# Mutating a nanobody against a PPOX class F420-dependent oxidoreductase

The target is a PPOX class F420-dependent oxidoreductase from Actinomycetes.

Target sequence: MTATTDEELERLGAATYVSLTTFRRDGRAVATPVWASREADALWVWTEAGSGKVKRLHHDSRVLLAPCDARGRLQGAHVEGTARVSSAPEDLERVTRLHAAKYRLAFHAWRTLGRLVRGLPEYVAVEITLP

Starting nanobody, numbered sequentially: EVQLVESGGGLVQPGRSLTLSCAASGFTGDDWQPTWYRQAPGKQRELVAFILGDYTRYADSVKGRFTISRDNAKNSIYLQMNSLRPEDTALYYCAAHDAWEGSSDNDIMYWGQGTQVTVSS

All structures and binding effects here are computed, not measured.

## 1. Y55M and W100Y

This mutant has lower predicted affinity than the starting design, which remains the reference. In CDR2, Tyr55 lies against target Leu64, His78 and Glu80 and hydrogen-bonds to Glu80, a bond methionine cannot donate. CDR3 Trp100 has no stable contact to lose. The mutant's pose is uncertain, so the cause stays open.

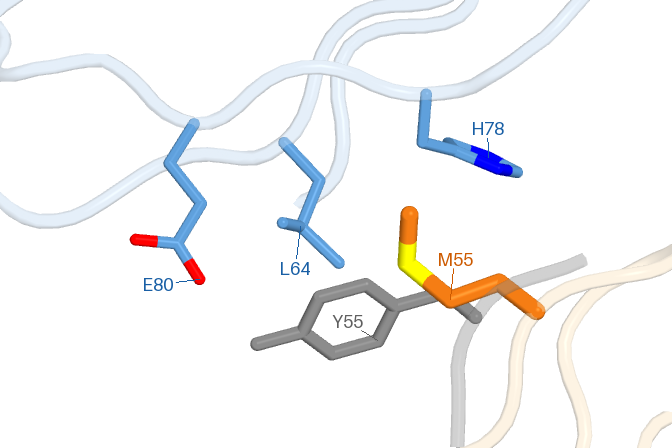
Y55M, with the old side chain in gray, the new one in orange, and target Leu64, His78 and Glu80 in blue. Throughout, dashed lines are the polar contacts of just the one model drawn; the text counts only contacts that most of the models share.

## 2. L52S and Y55F

The pair brings a large predicted loss. CDR2 Leu52 rests on target Thr21, Ala31 and His78, a surface serine is probably too small to cover. Phenylalanine keeps the ring at binder position 55 but lacks the hydroxyl that bonds to target Glu80. No reliable pose emerges, and either change could contribute.

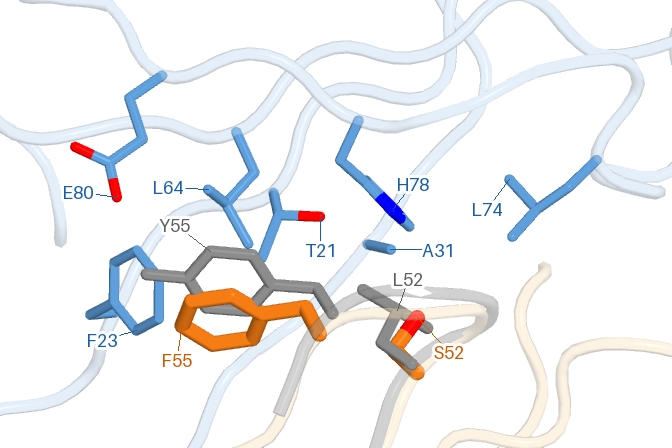
L52S and Y55F among target residues including Thr21, Ala31, His78 and Glu80.

## 3. T35S and Y55R

These mutations are expected to hurt. CDR1 Thr35 only grazes target Arg28, so Tyr55 has more contact to lose. Arginine could in principle pair with target Glu80, but the model finds no dependable pose to support that.

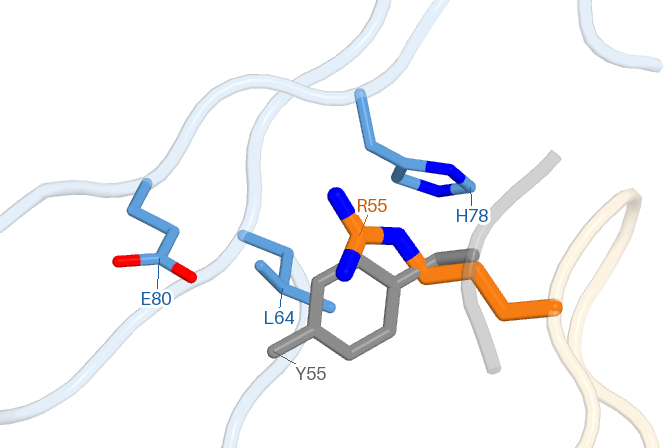
Y55R beside target Leu64, His78 and Glu80.

## 4. Q33V and F50K

The predicted effect is strongly negative. CDR1 Gln33 hydrogen-bonds to the backbone of target Ala31, which valine's side chain cannot do. CDR2 Phe50 meets target Phe23 and Ala29, a nonpolar patch that probably suits a charged lysine poorly. Both explanations are tentative, as the mutant cannot be placed reliably.

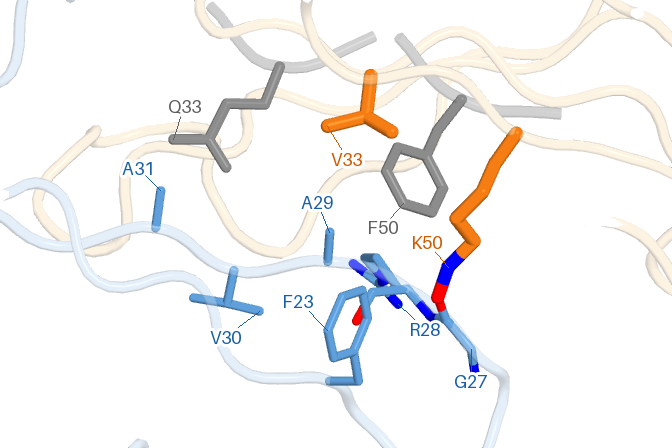
Q33V and F50K near target Phe23, Ala29 and Ala31.

## 5. L52I and D105I

By the model, this mutant is less likely to bind. Isoleucine branches closer to the backbone than Leu52 and may fit target Thr21, Ala31 and His78 less well. In CDR3, replacing Asp105 removes the charge that pairs with target Lys55. The new pose is unresolved.

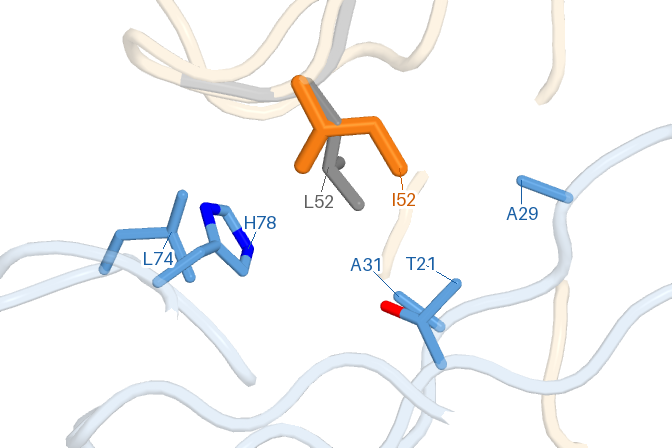
L52I with target Thr21, Ala31 and His78.

## 6. Q33Y and R57K

Predicted affinity is lower. Tyrosine may be too bulky where binder Gln33 meets the backbone of target Ala31. CDR2 Arg57 sits near target Arg62, and lysine preserves that meeting of like charges. There is no trustworthy pose from which to read new contacts.

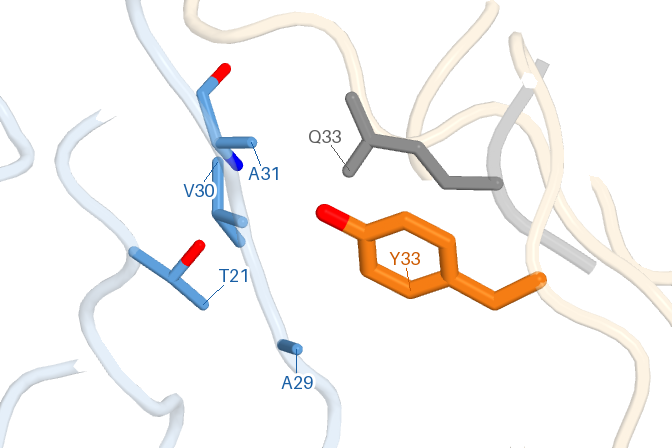
Q33Y near target Thr21, Ala29, Val30 and Ala31.

## 7. D31N

This mutation is expected to help, and the mutant becomes the reference. CDR1 Asp31 only brushes target Arg71 and Arg73, whereas Asn31 hydrogen-bonds to the backbone of Arg71. The amide can donate a hydrogen bond, which apparently matters more here than a negative charge loosely placed near arginines.

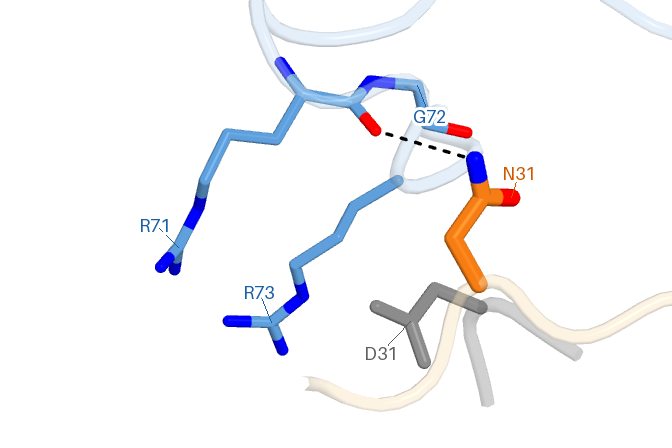
D31N beside target Arg71, Gly72 and Arg73.

## 8. L52Q and M109E

The result is a large predicted loss. Binder Gln52 hydrogen-bonds to target Thr21 and His78 but gives up leucine's packing against Thr21 and Ala31. In CDR3, Glu109 keeps methionine's contact with target Arg28 and adds a salt bridge. The new polar bonds may not repay the cost of stripping water from these side chains.

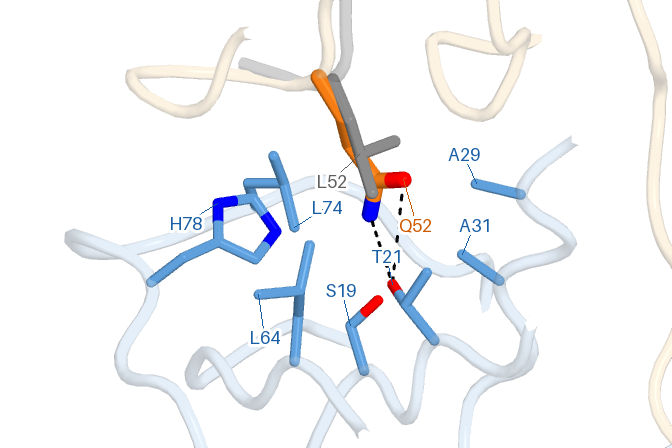
L52Q among target residues including Thr21, Ala31 and His78.

## 9. W100Q and D105Q

Predicted affinity is essentially unchanged, and the reference stays. Binder position 100 trades a faint touch on target Thr32 for one on Arg71. Asp105, which in this reference only skims target Gly52, becomes a glutamine that lies against Gly50 and Ser51 and bonds to the Gly50 backbone. These added contacts bring no evident net benefit.

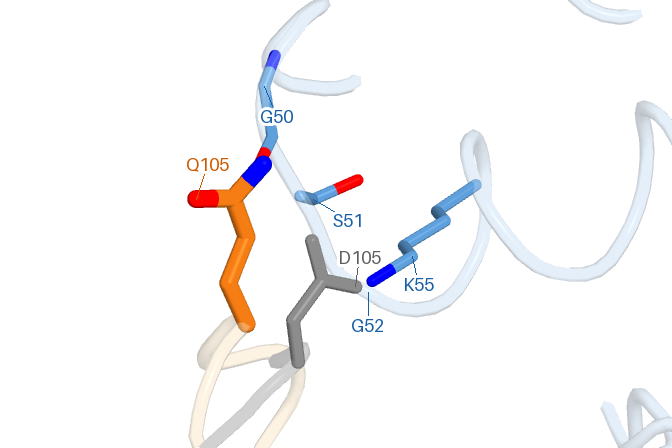
D105Q near target Gly50, Ser51, Gly52 and Lys55.

## 10. D54Y and D107Q

This pair is expected to hurt badly. CDR2 Asp54 touches target Ala77 and hydrogen-bonds to both the backbone and side chain of His78. CDR3 Asp107 forms salt bridges with target Arg24, Arg28 and Arg56, which neutral glutamine cannot reproduce. Either loss could matter, and the mutant has no settled pose.

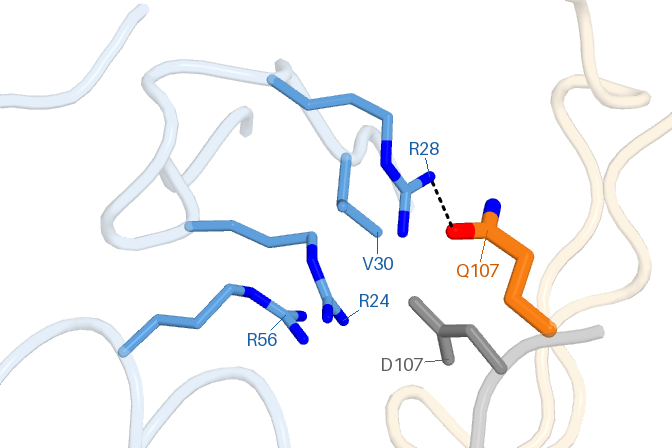
D107Q with target Arg24, Arg28, Val30 and Arg56.

## 11. Y55V and D98N

The predicted effect is positive, and both mutations enter the reference. Binder Val55 keeps the nonpolar contact with target Leu64 but gives up tyrosine's contacts with His78 and Glu80. CDR3 position 98 has no persistent contact before or after.

The pose shifts: binder Asp30 and Asn31 now bond to the backbones of target Leu74 and Gly72, respectively, while Gln33 leaves target Ala31 and framework Leu47 leaves target Arg28. The gain may come from this repositioning, and neither mutation can be credited alone.

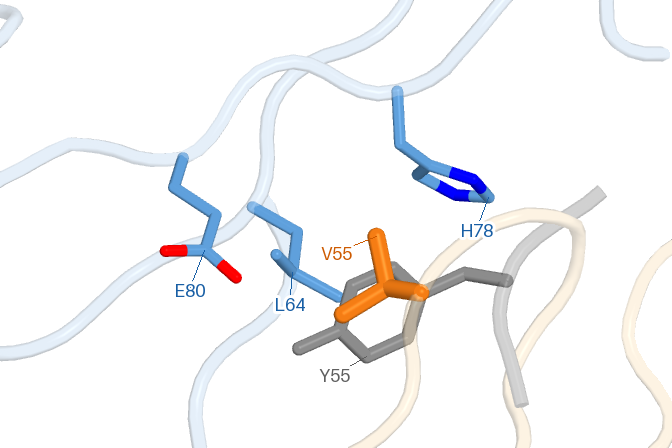
Y55V beside target Leu64, His78 and Glu80.

## 12. Q33E

By the model, this mutant is far less likely to bind. In the shifted reference, binder Gln33 lies against target Arg28 and Ala29 and hydrogen-bonds to the backbones of Gly27 and Ala29. Glutamate has a similar shape but cannot donate to backbone carbonyls. That plausibly explains the loss despite the nearby arginine, although the mutant's pose is uncertain.

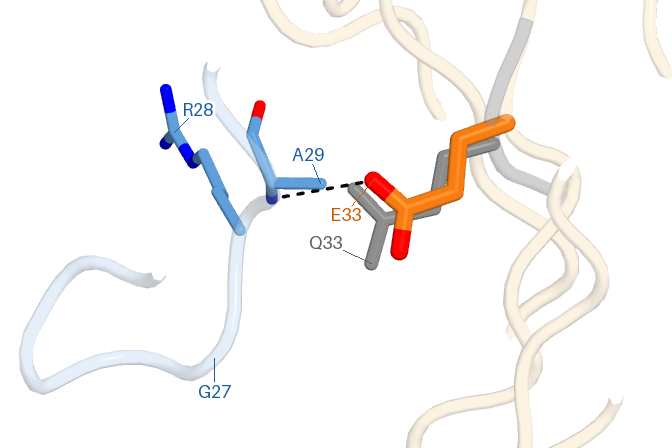
Q33E next to target Gly27, Arg28 and Ala29.

## 13. N31F and E101M

Together these give a predicted gain and are carried into the reference. Binder Phe31 exchanges a hydrogen bond for packing against target Gly72 and Arg73. CDR3 Glu101 contacts target Val30, Ala31 and Thr32 and pairs with Arg56. Met101 instead settles among target Tyr17, Pro33, Val34, Trp35 and Ala70, with a backbone-to-backbone bond to Ala70.

Covering this largely nonpolar patch may outweigh the lost salt bridge, but the mutations are not tested separately and the pose moves again. Binder Gln33 returns to target Ala31, framework Tyr37 bonds to target Asp26, and binder Asp30 releases target Leu74.

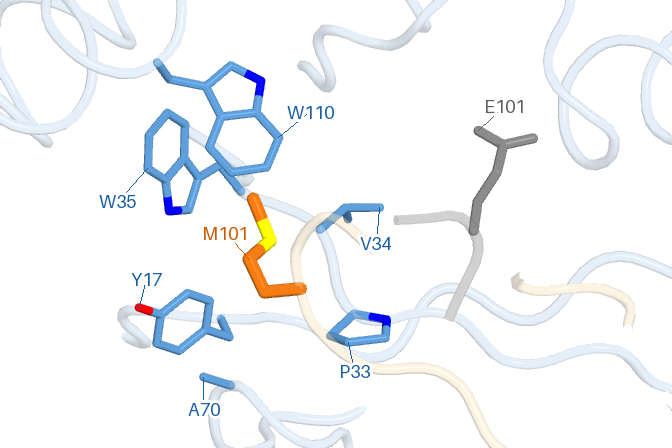
E101M, with the old binder laid onto the new pose, near target Tyr17, Pro33, Val34, Trp35 and Ala70.

## 14. D54T and N106D

Predicted affinity is much lower. Binder Thr54 holds none of aspartate's contacts with target Ala77 and His78, while CDR3 position 106 makes no lasting contact in either form. Binder Arg57 also approaches the like-charged target Arg62, and Phe31 loses target Arg73. The missing His78 bonds are the likeliest cause, though the added charge at 106 may contribute.

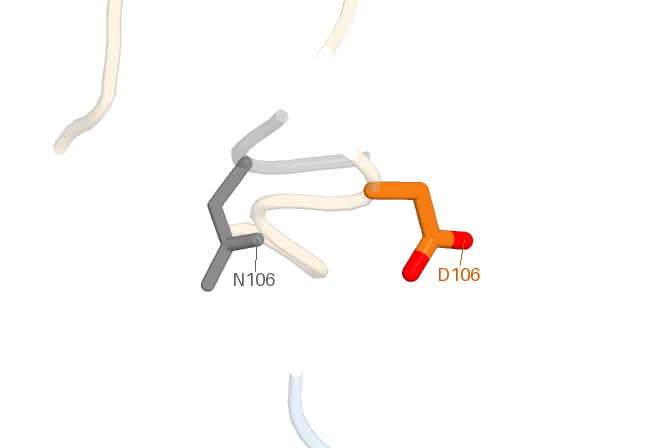
N106D, with the old binder laid onto the new pose and no target residue close enough to draw.

## 15. T35Q and G53W

The predicted effect is strongly negative. Both binder positions go from marginal to closer contact: Gln35 meets target Arg28 and bonds to the Ala29 backbone, and CDR2 Trp53 leans on target Leu74. However, binder Tyr37 loses its bonds to target Asp26 and Arg28, and Asp54 loses its bond to the target His78 backbone. The larger side chains may push established contacts out of alignment.

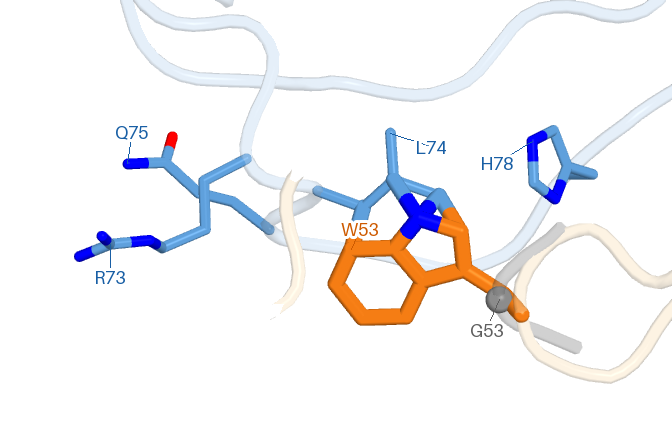
G53W near target Arg73, Leu74, Gln75 and His78.

## 16. H97F and G102Y

These CDR3 mutations produce a large predicted loss. Phe97 keeps histidine's contact with target Val30 and also reaches Arg28. The backbone bond from Gly102 to target Arg118 disappears, with Tyr102 only grazing Trp110 and Arg118. Binder Phe31, Tyr37 and Met101 lose contacts with target Arg73, Arg28 and Val34, respectively, suggesting that the added bulk disturbs the wider fit.

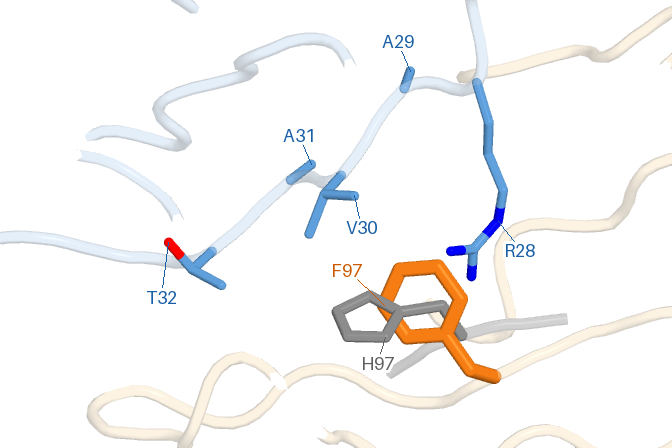
H97F beside the target stretch from Arg28 to Thr32.

## 17. D54T and V55Y

This mutant is far less likely to bind, by the model. Binder Tyr55 regains its bond to target Glu80, and Phe50 picks up target Phe23, but Thr54 again loses hold of target Ala77 and His78. A large loss in both mutants carrying D54T points to that mutation, without isolating it.

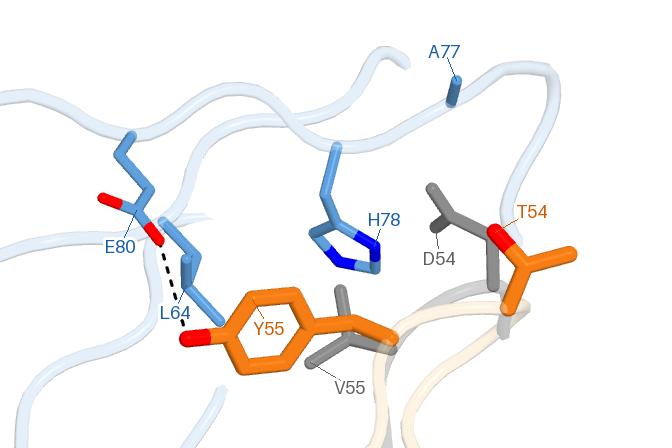
D54T and V55Y with target Leu64, Ala77, His78 and Glu80.

## The best design

Mutant 13 is the best overall, with a large predicted gain over the start and a confidently modelled interface. It carries D31F, Y55V, D98N and E101M.

Final sequence: EVQLVESGGGLVQPGRSLTLSCAASGFTGDFWQPTWYRQAPGKQRELVAFILGDVTRYADSVKGRFTISRDNAKNSIYLQMNSLRPEDTALYYCAAHNAWMGSSDNDIMYWGQGTQVTVSS

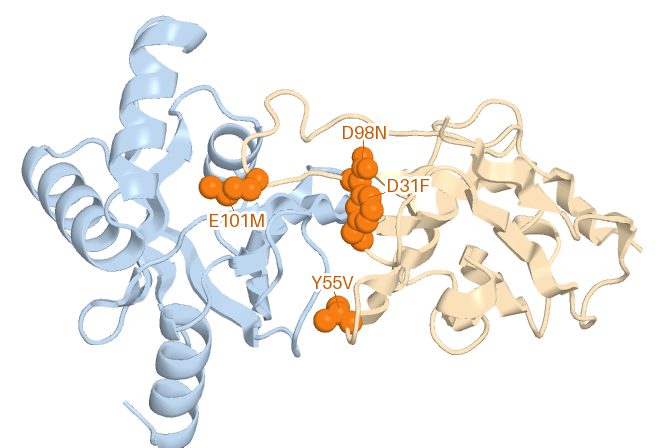
The whole final complex, with the target in pale blue, the binder in pale orange and side chains that differ from the start as orange spheres.

## What this target wants from a binder

The predictions favor nonpolar side chains at several binder positions: Met101 in the patch around target Tyr17 and Trp35, Phe31 against target Gly72 and Arg73, Val55 on target Leu64 and His78, and Leu52 across target Thr21, Ala31 and His78. These preferences all rest on paired mutations. At position 31, a single mutation also favors asparagine over aspartate.

Among polar residues, the clearest case is a neutral amide at binder position 33, bonding to the target backbone. The predictions also favor keeping Asp54 on target His78, Asp107 between target Arg24 and Arg28, and framework Tyr37 bonded to target Asp26 and Arg28.

They disfavor a negative charge at binder position 33 and, less directly, polar replacements for Leu52, lysine at 50, and removal of Asp54 or Asp107. Added bulk at 35 and 53, or at 97 and 102, also fares poorly in the model, where its new contacts come at the expense of existing ones.